# Minibinder variants against a DUF2521 protein

The target is a DUF2521 domain-containing protein from Bacillaceae.

Target sequence: MEPITSLDSHRKKRSINFERKLLRELSLKELCEQTKHYFAPFFLSKHVYQTAIEDTTVEFAIEAYLLGAEMSRFGYYGESIEKVRKRSNATERELTSNLYDYVSYWYLATTGNELAQESLYIACENFMYSWWEEGFSQGVRKYRLRLHH

Starting binder: SPSMTPEQVDELLRILRELTEQGRPDEAEAYATAVYLALMARLTDPEQRRQARMLFKRSVVTISNLAEELRRARQ

The two are predicted to dock like this:
Amino acid sequence: MEPITSLDSHRKKRSINFERKLLRELSLKELCEQTKHYFAPFFLSKHVYQTAIEDTTVEFAIEAYLLGAEMSRFGYYGESIEKVRKRSNATERELTSNLYDYVSYWYLATTGNELAQESLYIACENFMYSWWEEGFSQGVRKYRLRLHH
Amino acid sequence: SPSMTPEQVDELLRILRELTEQGRPDEAEAYATAVYLALMARLTDPEQRRQARMLFKRSVVTISNLAEELRRARQ
């Protein structure tokens, strides 16, 4: 067996364990409430929101949360949250753009106009950063408690 | 094409729910982790791998929240 394969297996196991600890802190209630707060106003049909928007936006929230948690080690070692955010800016922007592309498709498909697209993009940005920030906070807490091995 | 059929996903979620309801959430997470690792060992398609990763993440969140709900209900 190649040493790289063995080392890669151990690294994946530690990464999985760190993610599990962070995911255990997520509230499905809070995920659904925040998703509804940010996105339900853009969709008059509750059916469209519930069938097309909620699950996908929750998935994006989980991704943003884990990104913030991944970056939290820099915050634990002294970098300001603003500086740490710049380190993952490209990834956060990509995730936000993908979320926007998805929700704007459904917004346009159900309203037939572009009136709220700027507001929708701002909602995506604020939503993704709020979950990134929560993940960052939870990640720093985990490092301080030495719960990550 | 999906990394698991809808039937396979449903069976996984049923097993996780059953273990959690029996007060065994750590075993439910271990089972979800084992399924994830087995999938990632054989999957090469990027989209299938993404689906497997998200299924794992959602499984952990579901187990944790069900376990907490059950703890609160016993008070």
């Amino acid at each position: 067996m190649e040493p790289i394969t063995s080392l890669d297996s151990h690294r994946k196991k530690r990464s999985i364990n760190f993610e599990r600890k962070l995911l255990r802190e997520l509230s499905l209630k809070e995920l659904c409430e925040q998703t509804k707060h940010y996105f339900a106003p853009f969709f008059l049909s509750k059916h469209v929101y519930q069938t097309a928007i909620e699950d996908t936006t929750v998935e994006f929230a989980i991704e943003a949360y884990l990104l913030g948690a991944e970056m939290s080690r820099f915050g634990y070692y002294g970098e300001s949250i603003e500086k740490v955010r710049k380190r993952s800016n490209a990834t956060e922007r990509e995730l936000t753009s993908n979320l926007y592309d998805y929700v704007s498709y459904w917004y346009l498909a159900t309203t037939g106009n572009e009136l709220a697209q700027e507001s929708l993009y701002i909602a995506c940005e604020n939503f993704m950063y709020s979950w990134w920030e929560e993940g960052f906070s939870q990640g720093v807490r985990k490092y301080r408690l030495r719960l990550h091995h | 094409s999906p990394s698991m059929t809808p039937e396979q996903v449903d069976e996984l979620l049923r097993i996780l729910r059953e273990l959690t309801e029996q007060g065994r959430p750590d075993e439910a997470e271990a089972y979800a982790t084992a399924v994830y690792l087995a999938l990632m060992a054989r999957l090469t398609d990027p989209e299938q791998r993404r689906q497997a990763r998200m299924l794992f993440k959602r499984s952990v969140v579901t187990i944790s929240n069900l376990a907490e709900e059950l703890r609160r209900a016993r008070q």

Every structure here is computed, and every verdict on binding is a prediction drawn from a modeled interface, not a measurement.

1. Q: What does Y36F, on the binder's second helix, do to the starting design? A: The mutant ranks lower. Y36 rests against the target's I16, but with phenylalanine there the binder cannot be placed reliably. The swap keeps the ring and removes only the hydroxyl, so that group seems to matter, although the contact with I16 does not explain why.

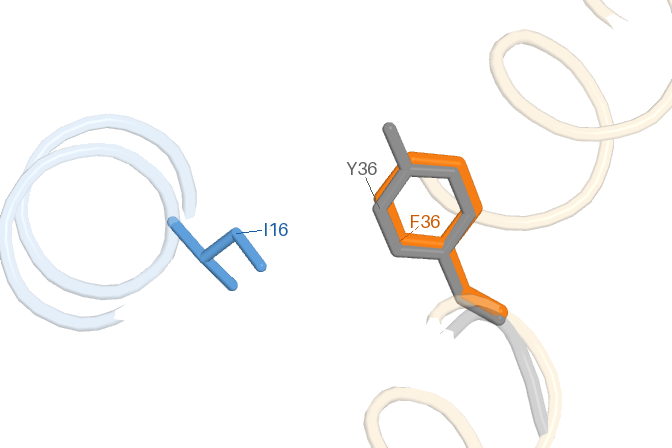
Binder swap Y36F beside target I16, with the old side chain in gray, the new one in orange and the target residue in blue. In every panel, a dashed line is a polar contact in that particular model; only those that persist from model to model count as bonds in the text.

2. Q: How does Y36H fare together with K57L, on the third helix? A: Predicted affinity decreases. In the parent sequence, Y36 touches target I16, while K57 lies against target L23, I62 and L66 and forms a salt bridge with E63. Leucine cannot keep that charge pair, and histidine offers a smaller, more polar ring. The mutant has no dependable modeled complex, and either swap could be responsible.

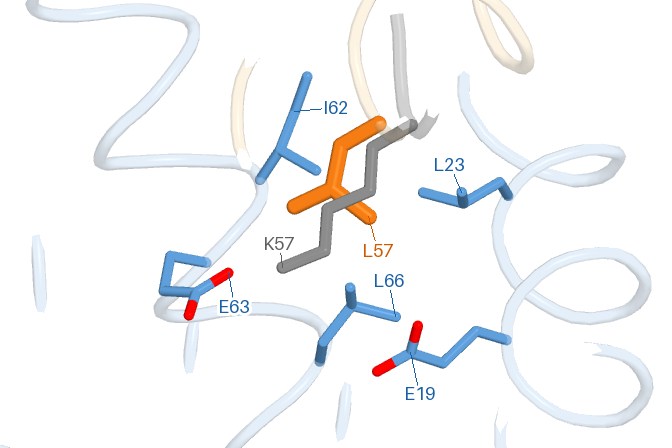
Binder swap K57L among target residues E19, L23, I62, E63 and L66.

3. Q: What if the third helix takes two hydrophobic swaps, R58M and N65I? A: This mutant underperforms badly in silico. Binder R58 pairs with the target's E59, and binder N65 hydrogen-bonds to the backbone of target L26 and L28. Methionine has no charge and isoleucine's side chain cannot hydrogen-bond, so losing either polar link may explain why no clear binding position emerges.

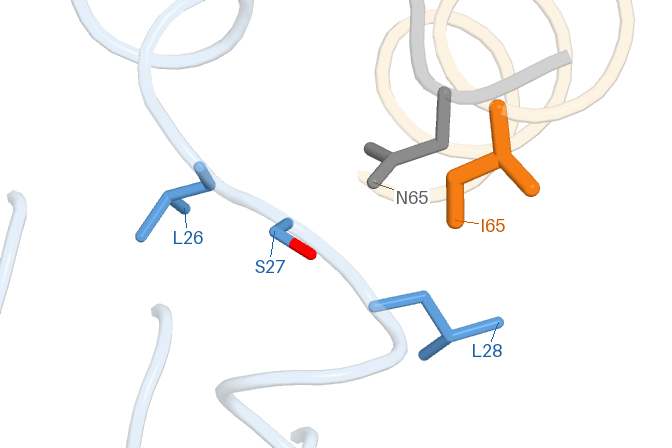
Binder swap N65I next to target L26, S27 and L28.

4. Q: What comes of pairing E29N with L37A on the second helix? A: The pair ranks far lower than the parent sequence. Binder E29 forms salt bridges with target R20 and R24, and binder L37 leans on target I16. Asparagine is shorter and neutral, while alanine removes most of leucine's hydrophobic surface. The mutant's placement is uncertain, and the two effects cannot be separated.

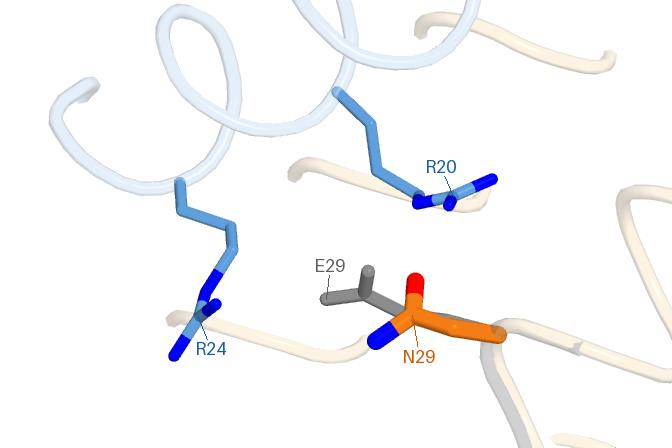
Binder swap E29N with the target's R20 and R24.

5. Q: How does the binder respond to K57Y alone? A: Predicted affinity increases, and the mutant becomes the parent sequence. Tyrosine gives up lysine's salt bridge to target E63 and its contact with L66. It still meets the target's L23 and I62, adds L26, L28 and L31, and hydrogen-bonds to the backbone of L26 and L28. A ring with a polar tip plausibly suits this leucine-rich patch with its accessible backbone. The whole binder also shifts, bringing its R50 against target F60 and E63 and its R53 against E63, while its R58 loses the salt bridge to target E59.

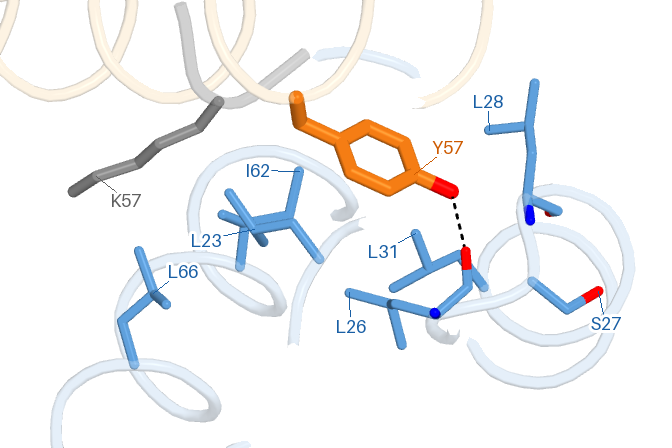
Binder swap K57Y amid target L23, L26, L28, L31, I62 and L66.

6. Q: With Y57 in place, what do M54I and V61P do on the third helix? A: The ranking drops sharply. Binder M54 sits against target V58 and E59, whereas binder V61 only grazes target L23 and L26. The mutant gives no trustworthy arrangement to inspect. Proline lacks the backbone NH that a helix uses for hydrogen bonding, which makes it a natural suspect, but the branched isoleucine may contribute too.

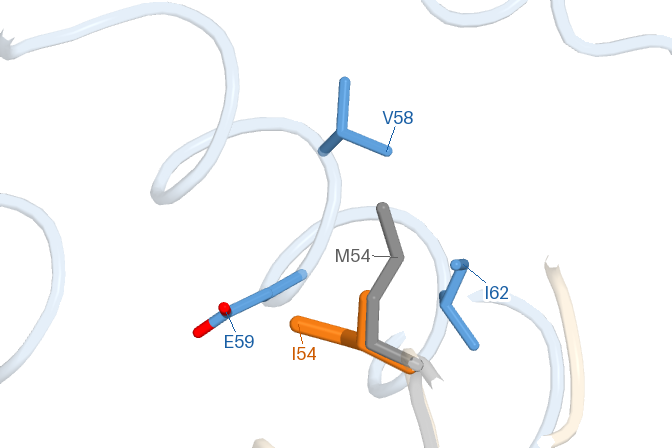
Binder swap M54I near target V58, E59 and I62, with the mutant overlaid on the parent's pose.

7. Q: What happens when R53E reverses a charge on the third helix? A: Predicted affinity decreases steeply. In the parent sequence, R53 lies against the target's E63 and forms a salt bridge with it. Glutamate would put one acid beside another, probably turning attraction into repulsion, and the modeled binder no longer settles convincingly on the target.

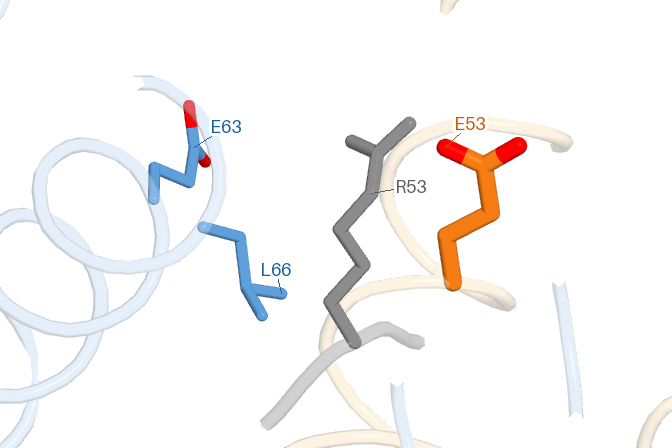
Binder swap R53E alongside target E63 and L66.

8. Q: What about a neutral residue there, R53N, combined with V61W? A: The mutant underperforms by a wide margin in silico. Asparagine lacks the reach and charge that link binder R53 to target E63. Tryptophan may also be too large for the spot where binder V61 brushes target L23 and L26. Without a reliable structure, both explanations stay open.

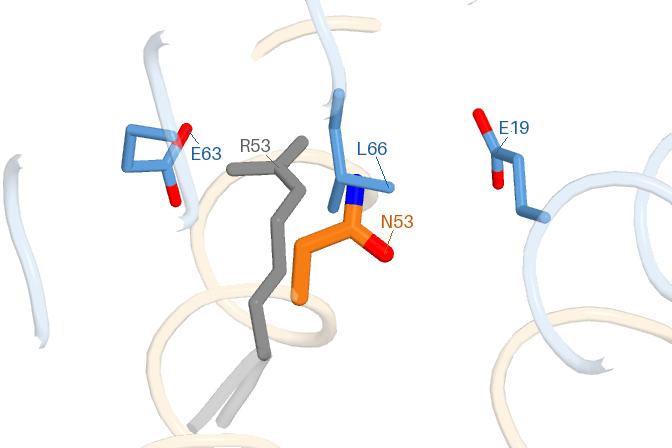
Binder swap R53N with target E19, E63 and L66.

9. Q: Where does E29Q, an acid-to-amide swap on the second helix, land? A: It ranks far lower. Binder E29 rests on target R20 and pairs with both R20 and R24, while the glutamine version has no well-defined docking. The two side chains are nearly the same size, so the negative charge is most likely what these arginines favor.

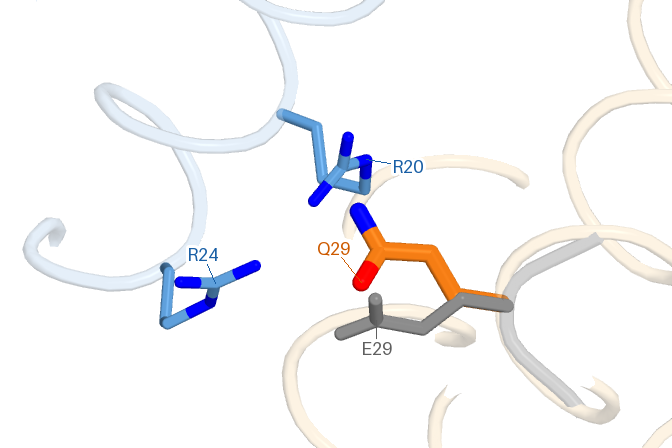
Binder swap E29Q by target R20 and R24, with the mutant superimposed on the parent's pose.

10. Q: How do R50K and M54N perform together on the third helix? A: Predicted affinity decreases a great deal. Binder R50 contacts target F60 and E63, and binder M54 contacts target V58 and E59. Lysine keeps the charge but not arginine's broad, flat end, and asparagine is shorter and more polar than methionine. Either could loosen the packing, though the mutant's complex is too uncertain to show it.

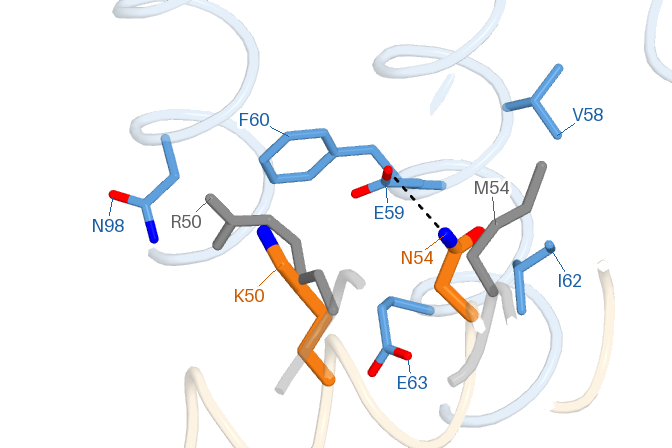
Binder swaps R50K and M54N near target V58, E59, F60 and E63.

11. Q: What does a larger ring, Y57W, do? A: The mutant ranks far below the parent sequence. Tryptophan still touches target L26, L28, L31 and I62 and adds V58, but it loses L23 and tyrosine's hydrogen bonds to the target backbone. The binder moves as well: its R50 gains a salt bridge to target E59, but its E29 loses the one to target R20 and its L37 leaves target I16. Tyrosine's shape and hydroxyl appear to count for more than bulk.

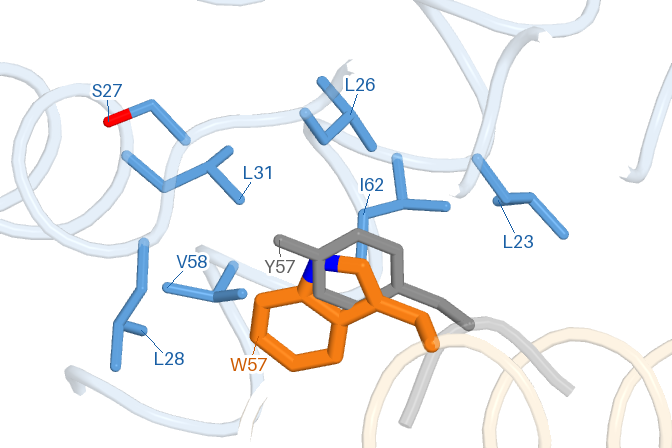
Binder swap Y57W among target L23, L26, L28, L31, V58 and I62.

12. Q: What is the effect of a hydrophobic side chain at binder position 53, R53L? A: It underperforms heavily in silico. Leucine cannot reproduce arginine's salt bridge to target E63, and no credible bound position is found. Acidic, polar and hydrophobic replacements have all ranked far lower, the polar one alongside another swap, which suggests that this parent sequence favors a long, positive side chain here.

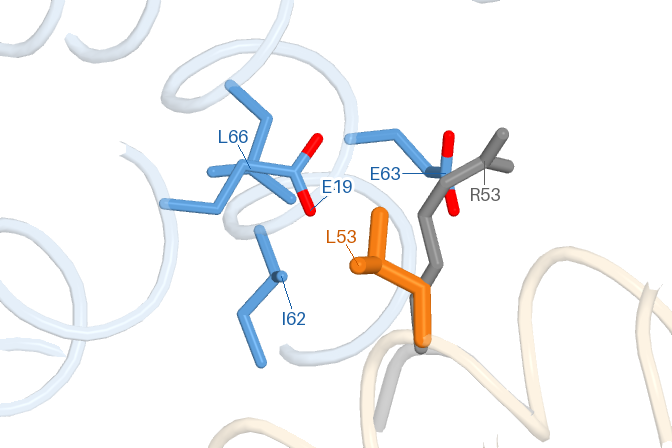
Binder swap R53L near target E19, I62, E63 and L66, with the mutant placed on the parent's pose.

13. Q: How does trimming a side chain with R50A turn out? A: There is a large decrease in predicted affinity. Alanine is probably too short to reach target F60 and E63 as R50 does, and the binder's placement becomes doubtful. Because this swap comes alone, it shows that position 50 matters to the prediction without any change at binder M54.

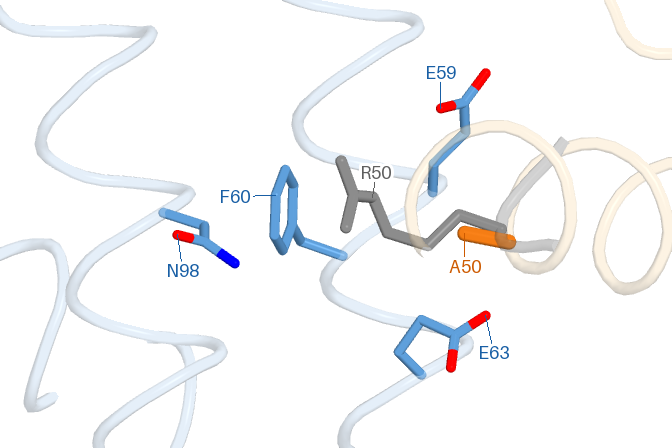
Binder swap R50A near target E59, F60, E63 and N98, with the mutant aligned to the parent's pose.

14. Q: What follows from V60I and V61I, neighbors on the third helix? A: The mutant strongly outperforms the parent sequence in silico, and both swaps carry forward. Binder I60 keeps valine's contact with target R20 and trades R24 for L23. Where V61 only skimmed target L23 and L26, I61 nestles against both, plus L28 and I62. An extra carbon at each site plausibly fills out the hydrophobic interface, though neither swap can take the credit alone. The binder also repositions: its R50 leaves target F60 and E63 to pair with E59, and its R53 moves from target E63 to the like-charged R11.

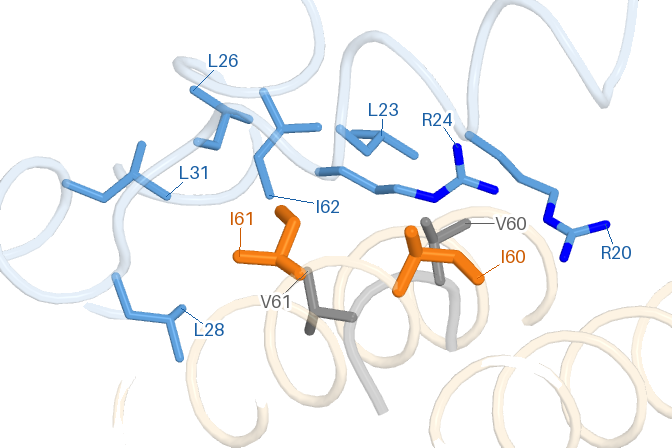
Binder swaps V60I and V61I with target R20, L23, R24, L26, L28 and I62.

15. Q: What happens when S64D adds a charge farther along that helix? A: The mutant ranks much lower. Binder S64 sits against target R24 and hydrogen-bonds to its backbone, whereas aspartate forms a salt bridge with its side chain. The binder shifts, gaining contacts through its Y36 and M40 but losing the salt bridge from its E29 to target R20. The new charge pair apparently cannot make up for the close fit of a small serine.

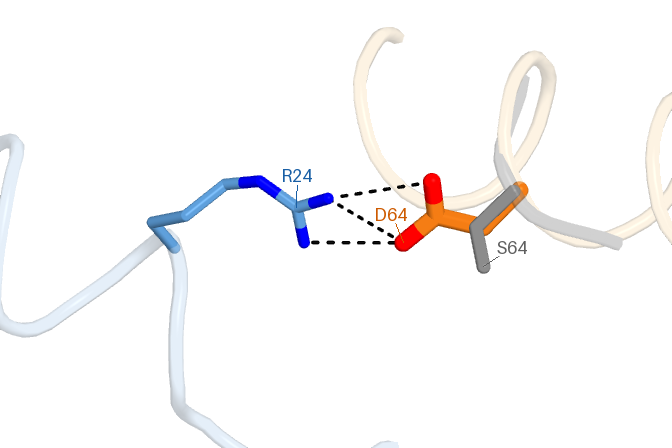
Binder swap S64D beside target R24, with the parent binder overlaid on the mutant's pose.

16. Q: How does I60W compare with the parent sequence? A: Predicted affinity decreases, so isoleucine stays. Tryptophan keeps the contact with target R20 but reaches toward I16 instead of L23. Meanwhile binder F56 loses its own contacts with target I16 and R20. The large ring seems to crowd out a neighbor that already covers this surface, a cost that added contacts from binder E29 and R58 do not appear to offset.

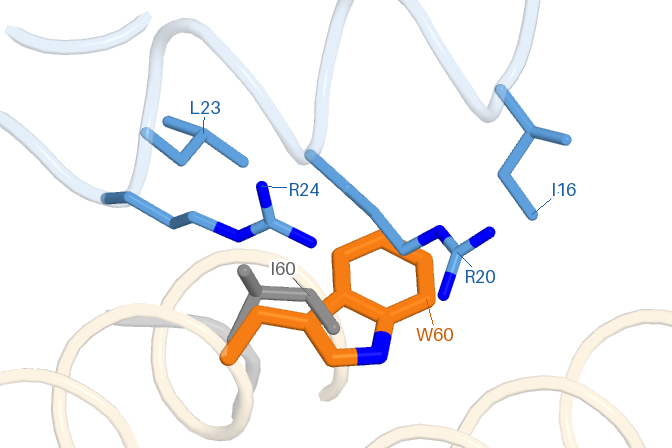
Binder swap I60W among target I16, R20, L23 and R24.

The best design overall carries K57Y, V60I and V61I. It ranks far higher than the starting binder, and its interface is predicted with confidence.

Final sequence: SPSMTPEQVDELLRILRELTEQGRPDEAEAYATAVYLALMARLTDPEQRRQARMLFYRSIITISNLAEELRRARQ

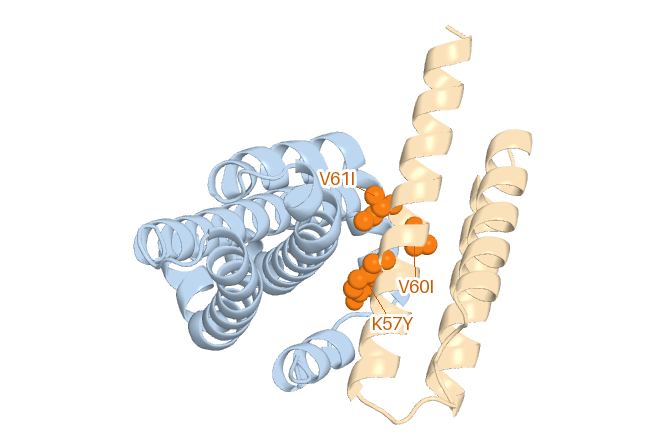
The whole final complex, with the target in pale blue, the binder in pale orange and the side chains from K57Y, V60I and V61I as orange spheres.

The predictions favor a binder whose third helix covers the target's hydrophobic patch of L23, L26, L28, I62 and L66, with tyrosine at binder position 57 and isoleucines at 60 and 61. In the final model, Y57 lies against target L23, I62 and L66 and hydrogen-bonds to E19, so its polar partner depends on the pose. More bulk is not favored: tryptophan ranks lower at 60 and far lower at 57. Tryptophan and proline at 61 also fare very poorly, though each is seen only with a second swap.

Around that core, the models favor complementary charges, with binder E29 facing target R20 and R24, and binder R50 and R58 facing target E59. Neutralizing E29 or trimming R50 carries a large predicted cost. Binder R53 also looks worth keeping, but its replacements are all judged while it pairs with target E63, and its final position near target R11 does not explain a benefit.

At the edges, the top-ranked design covers target I16 with binder Y36, L37 and F56, and uses the small polar S64 and N65 to hydrogen-bond to the target backbone at R24, L26 and L28. The predictions favor keeping tyrosine at binder position 36, avoiding aspartate at 64 and preserving those backbone hydrogen bonds.